# Fitting a helical minibinder to bacterial HU

The binder covered a surface of HU where helices lay beside a short strand and a loop. Nonpolar side chains made up much of this patch, along with exposed backbone groups and several acidic residues. HU family proteins bind DNA and help organize the bacterial chromosome.

Target sequence: MNKGELVEQVSNWTGLTKKASREAVEAIASVITDTLATGEKVTLVGFGTFKVMQRKARTGRNPQTGQSIQIPAKKVPRFRPGKDLKDRV

Starting minibinder, 92 residues: SEEEELIELIRLDFQRNHRKMLRIVDEDPNMSPKEIKQAGKRAAKAFEKTMKKIVKKVKDKKMKEKLKTRISLMAIILQAFAVVEAKKRANQ

Here is the predicted structure of the unmutated complex.
């Protein structure tokens, strides 16, 4: 399914024009991004969940000097598939 | 069919909440982009709350899960329409 086909499905589901539906489809990434930025999850029932996880700080090595360096903790976005999606693929 | 009737009901309630959100935004020209996005979240929550109650009573398990997924996706779409409105306001 390409973007144009997705826009048609959204138009069919909502009863709104293809133009309005295209604008909404393009805005979905902003909805997910803004929600994760607040620390909230985006749950798509029967599909999965977008959430922020923290990758732990760790020790690495400077490849130029060979000395140990501290690599700080980092927040990363993650998608966790739900059971129904896993069972269908 | 029952599935088609429920899909139509979901679509109508989506449209009702979408129109309500647009009216709230249109009636307050001083509404900030952030406030417009919050109106979208409230409309999506109202839509989800109503439709999930109706779908909870569906006995066919496969149809129930299919409709729950549709409702969840349409709630995201409703919020996306609020983002569109917020961008229009920010460009004024």

All structures and outcomes here were computed, and none rests on a binding measurement.

The binder's third helix made most of the contacts, while its first helix lay against target residues W13 to L16 and its second formed a salt bridge to target D34. Each variant was built from, and compared with, the best design so far, called the reference. Substitutions always refer to the binder.

## Around the target's W13 and the neighboring strand

The first variant carried M74V, at a third-helix methionine that rested against target W13. It ranked far worse than the starting design, and no reliable binding arrangement was predicted. Valine is shorter than methionine and branches close to the backbone, so it may have failed to reach the tryptophan while also suiting the helix less well.

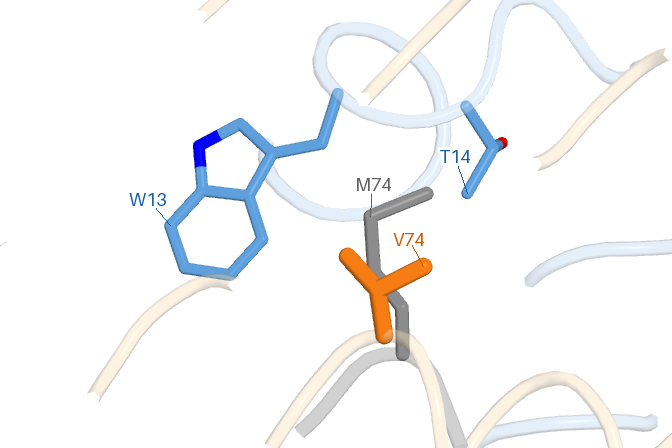
M74V beside target W13 and T14, with the old side chain in gray, the new one in orange and target residues in blue. Dashes in these pictures mark polar contacts in a single prediction; the text follows the consensus of the predictions, so the two can differ.

The next variant combined K68E, L73F and K87R, all in the third helix. Binder L73 had packed against target W13 and L44, whereas K68 only grazed target V45 and K87 only grazed target S30. The combination ranked better and became the reference.

Binder F73 kept the contact with target L44 and exchanged W13 for F47. R87 formed a hydrogen bond to target S30, E68 remained at the fringe of target V45, and binder M74 gained contact with target T14. Aromatic packing and the new hydrogen bond were both plausible contributors, but their effects could not be separated.

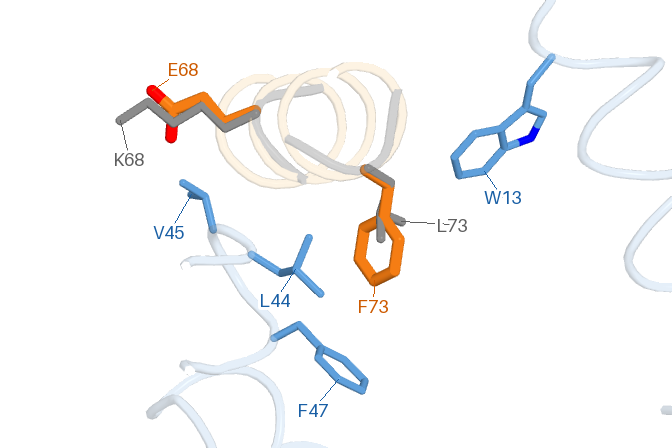
L73F and K68E with target W13, L44, V45 and F47.

R70L replaced an arginine that lay against target W13. This variant ranked far worse and could not be placed on the target with confidence. Arginine can lay its flat, positively charged end over a tryptophan ring, an interaction unavailable to leucine, and its loss may explain the result.

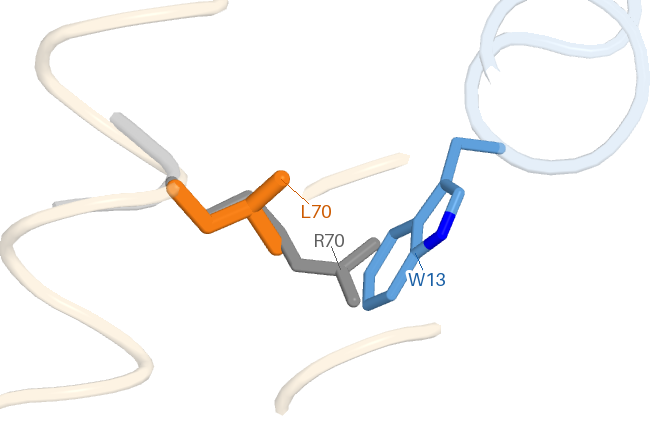
R70L beside target W13.

F14L and S72E were made together. Binder F14, in the first helix, had touched target T14. Binder S72 had hydrogen-bonded to the backbone of target T43 and V45 while fitting against L44 and V45. The pair ranked far worse, with no dependable model of the complex. A long, charged glutamate probably fitted poorly where serine had approached the backbone so closely, although losing the ring at position 14 could also have mattered.

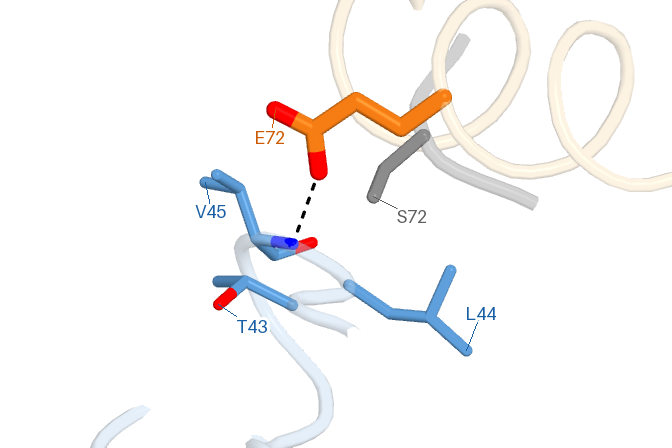
S72E with target T43, L44 and V45.

R70M exchanged the arginine on target W13 for a flexible, unbranched side chain. Like the leucine variant, it ranked far worse and left the binder's placement uncertain. Since methionine also failed to stand in for arginine, nonpolar contact alone seemed insufficient here.

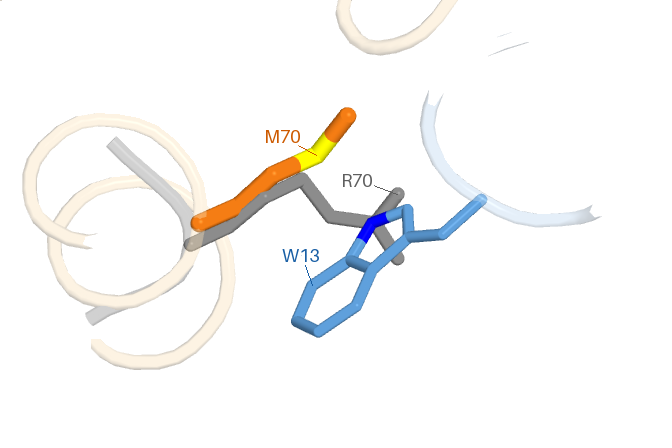
R70M next to target W13.

Another variant paired Q15M with R70K. Binder Q15 had formed a hydrogen bond to the backbone of target T14, next to the W13 contacted by binder R70. The ranking was far worse, and no convincing complex emerged. Lysine preserved the positive charge without arginine's flat end, and methionine lacked glutamine's hydrogen-bonding amide. Either loss could have been responsible, so the pair did not establish whether lysine alone was tolerable.

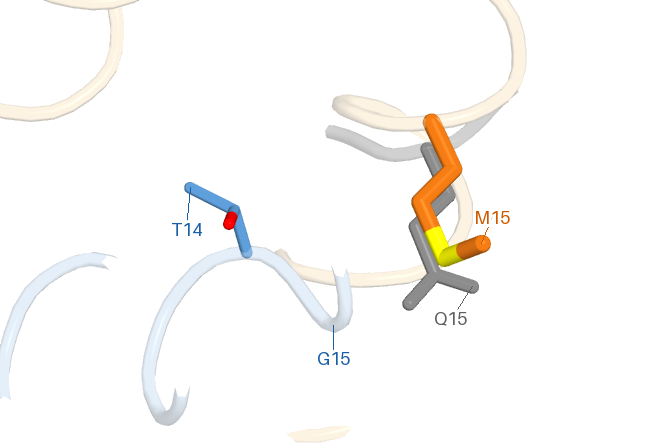
Q15M with target T14 and G15.

## The target's helices and the loop between them

F14Q and F81W altered the binder's aromatic contacts in this region. F14 had lain against target T14, and F81 against target L16, A20 and A24. This variant ranked far worse, without a well-defined bound position. Tryptophan may have been too bulky against the target helix, or glutamine too polar to replace the ring at position 14.

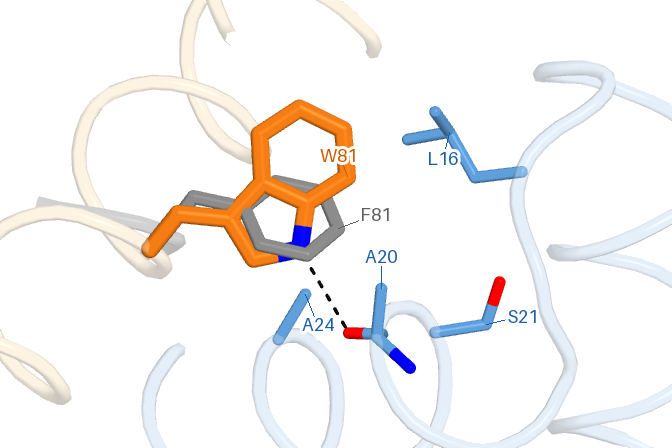
F81W with target L16, A20, S21 and A24.

F14W, made alone, enlarged the ring that touched target T14. It ranked about the same as the reference and was not carried forward. The tryptophan reached target L16 as well as T14, which suggested that there was room for a larger aromatic group but little to gain from the extra contact.

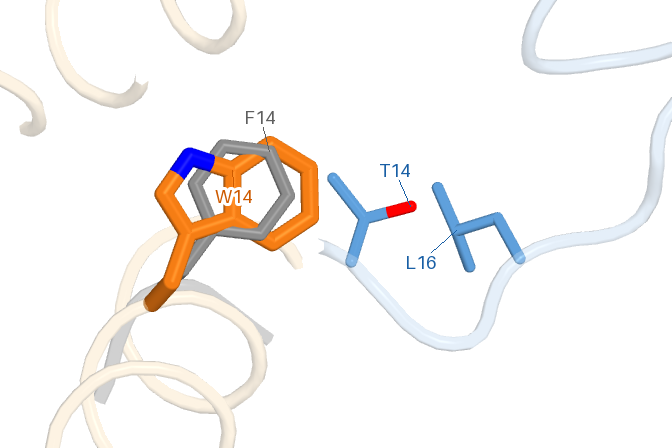
F14W beside target T14 and L16.

R70L was then combined with S72N, changing both the arginine on target W13 and the serine bonded to the backbone of target T43 and V45. The result ranked far worse, and its docking was unresolved. R70L had been enough to produce such an outcome alone, so little could be inferred about the asparagine.

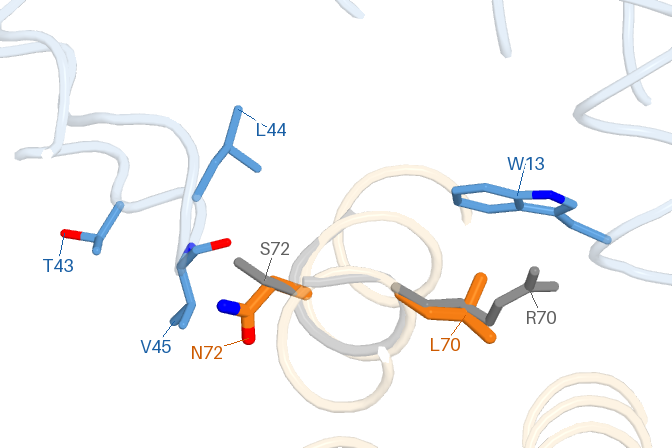
S72N and R70L, with the variant laid onto the earlier design's pose, near target W13, T43, L44 and V45.

M74Q and Q79V made one position more polar and another less so. In the reference, M74 touched target W13 and T14, and Q79 touched target V31. Together they ranked far worse, giving no trustworthy arrangement of the two proteins. As with M74V, the result was consistent with a need for methionine's long nonpolar side chain, though the shorter, branched valine at position 79 may have shared the blame.

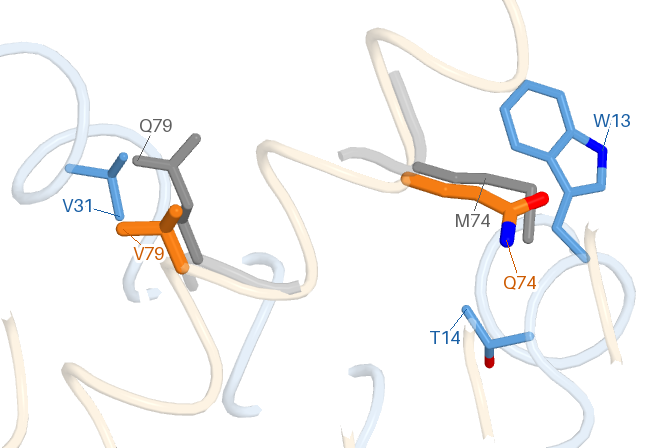
M74Q and Q79V with target W13, T14 and V31.

I76L changed the shape of a side chain without changing its size. In the reference, the isoleucine packed against target L44. The variant ranked better and was adopted as the new reference. Leucine retained that contact and also reached target I28 and V31, spanning the space between strand and helix. Moving the branch one carbon farther from the backbone probably filled this nonpolar space more closely, and leucine's greater preference for helices may have helped.

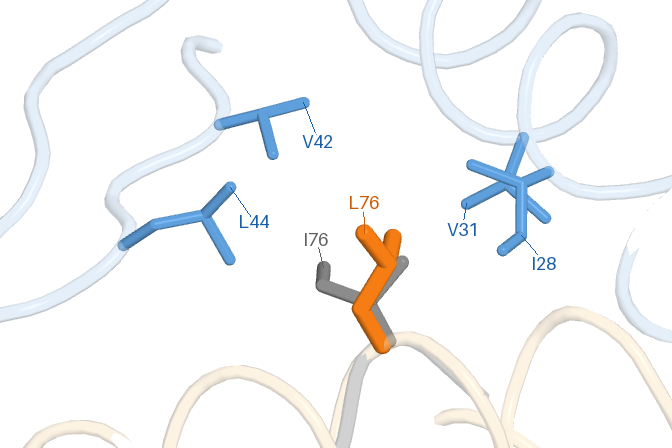
I76L among target I28, V31, V42 and L44.

## The strand edge and the margins of the site

F73Y added a hydroxyl group to the binder ring that sat against target L44 and F47. It ranked far worse. The tyrosine touched target W13 and F47 but no longer L44, and binder S72 also lost its contact with L44. Elsewhere, binder R11 gained a hydrogen bond to the backbone of target W13, and binder F14 reached target L16. A likely explanation was that the hydroxyl was costly to bury in nonpolar surroundings and disturbed the fit along the strand.

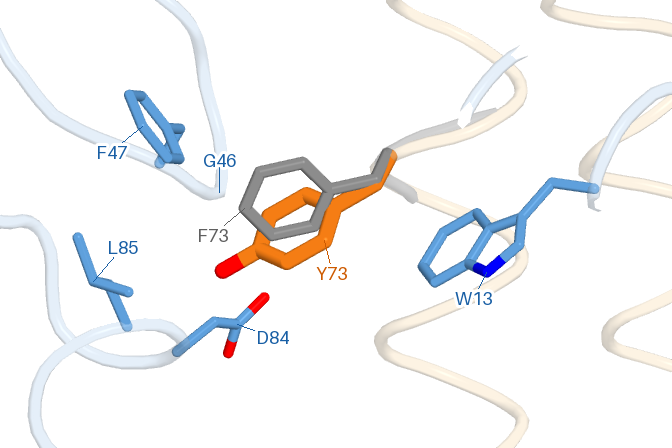
F73Y, with the old binder laid onto the new pose, near target W13, G46, F47, D84 and L85.

R11Q, R70L and Q79E were introduced together. R11 had hydrogen-bonded to the backbone of target N12 and touched T14, R70 had rested on target W13, and Q79 on target V31. This combination ranked far worse, and the prediction settled on no clear binding mode. Because it included R70L, it gave no separate verdict on the other substitutions.

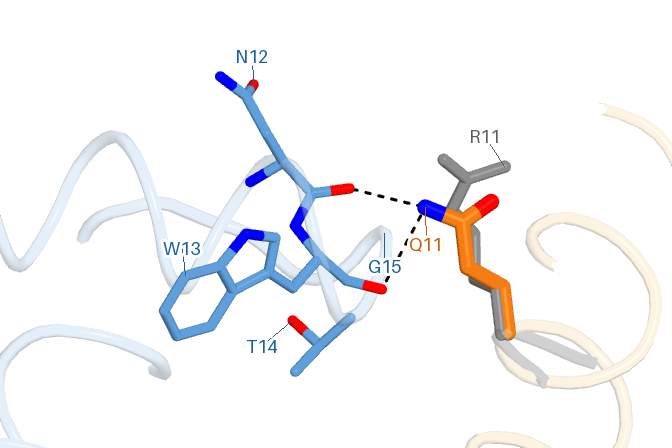
R11Q with target N12, W13, T14 and G15.

S72N was next paired with F81L. The serine had bonded to the backbone of target T43 and V45, and the phenylalanine had covered target L16, A20 and A24. The variant ranked worse, so the reference stood.

Binder N72 still touched target L44 and V45 and bonded to the V45 backbone, but the bond to T43 was gone. Its neighbor F73 left target L44 and F47 for V10 and W13. Binder L81 touched target L16 and A24, while binder F14 took over from H18 in contacting target L16. The rearrangement along the strand suggested that asparagine was too large for the serine's place, although this pair alone could not assign the cause.

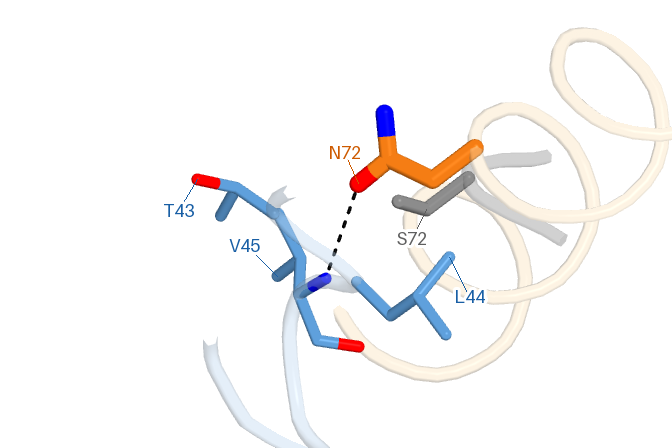
S72N beside target T43, L44 and V45.

F81L was also combined with E65S. Binder E65 had placed its negative charge close to target D84, and F81 again started against target L16, A20 and A24. This pair ranked better, and both substitutions passed into the reference.

S65 formed a hydrogen bond to target D84, replacing a probable repulsion with a favorable polar contact. L81 touched target L16 and A24 but not A20, and binder F14 again replaced H18 against target L16. Relief of the charge conflict was an attractive explanation, though neither substitution was tested alone. Since F81L appeared in both a worse and a better variant, the difference between them pointed to its partners, S72N and E65S.

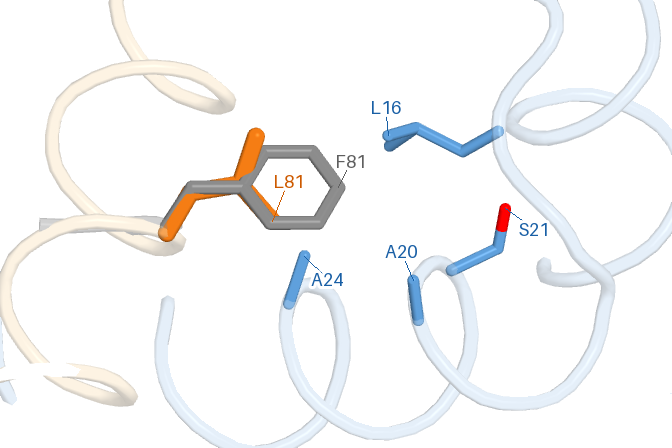
F81L with target L16, A20, S21 and A24.

Q38A and I54V, in the second helix, were made along with I71V in the third. None of the original residues had a persistent contact with the target. The ranking was essentially unchanged, and the substitutions were not kept. The new side chains likewise made no lasting contact, which probably explained their small effect.

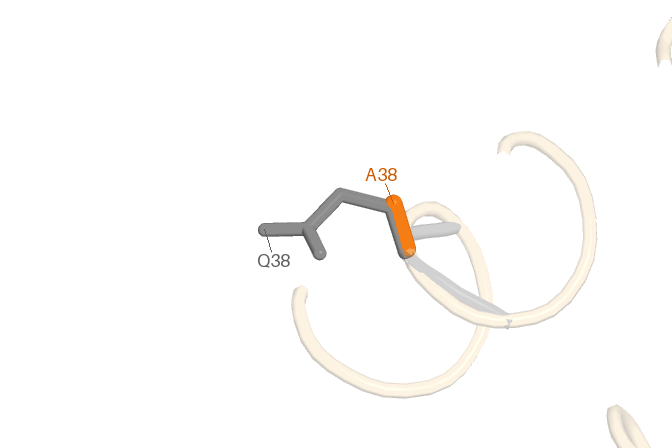
Q38A, with no target residue near enough to be drawn.

A further variant combined F14I, S72K and Q79F. In the reference, F14 touched target T14 and L16, S72 bonded to the backbone of target T43 and V45, and Q79 lay against target V31. It ranked far worse.

I14 retained only target T14, K72 merely brushed target V45, and F79 had no consistent partner. The salt bridges from binder K37 and K41 to target D34 and E40, respectively, disappeared, as did the bond from binder S65 to target D84. New contacts from binder Q15, H18 and L81 to target G15, L16 and A20, respectively, did not compensate. These scattered changes suggested that the binder had shifted, perhaps because lysine could not fit against the strand, but any of the substitutions could have contributed.

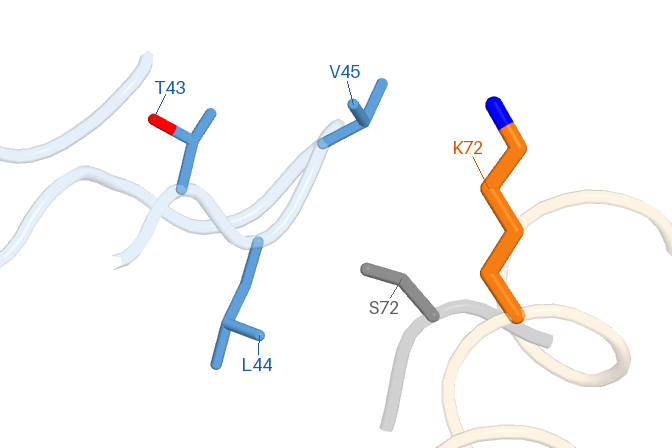
S72K with target T43, L44 and V45.

## The interface as a whole

The best design carried E65S, K68E, L73F, I76L, F81L and K87R. It ranked far better than the starting design, and its interface was predicted with confidence.

Final sequence: SEEEELIELIRLDFQRNHRKMLRIVDEDPNMSPKEIKQAGKRAAKAFEKTMKKIVKKVKDKKMKSKLETRISFMALILQALAVVEARKRANQ

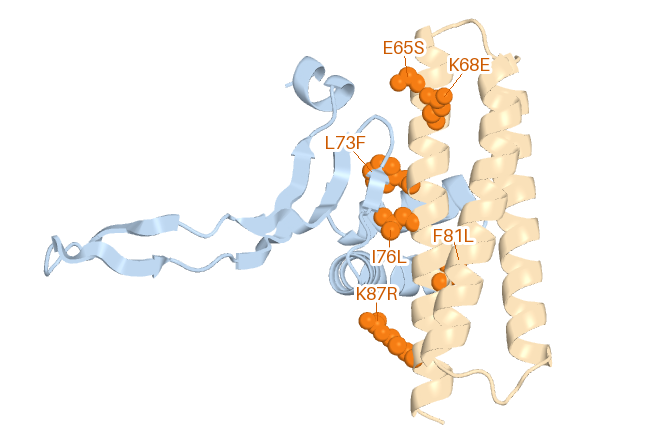
The final complex, with the target in pale blue, the binder in pale orange and side chains that differ from the start as orange spheres.

The predictions favored a third helix with closely fitted nonpolar side chains: leucine at position 76 against target I28, V31 and L44, phenylalanine at 73 against target L44 and F47, and methionine at 74 against target W13 and T14. Leucine served at 81, and either phenylalanine or tryptophan at 14. Among polar residues, they favored arginine at 70 over target W13 and a small serine at 72 against the backbone of target T43 and V45, although that serine was only ever replaced alongside other residues. At the margins, the best design met target D34 and E40 with lysines, D84 with serine and S30 with arginine.

The clearest things to avoid, each shown by a single substitution, were leucine or methionine at binder position 70, valine at 74 and tyrosine at 73. Combined substitutions also argued, less directly, against larger residues at 72 and against a negative charge facing target D84.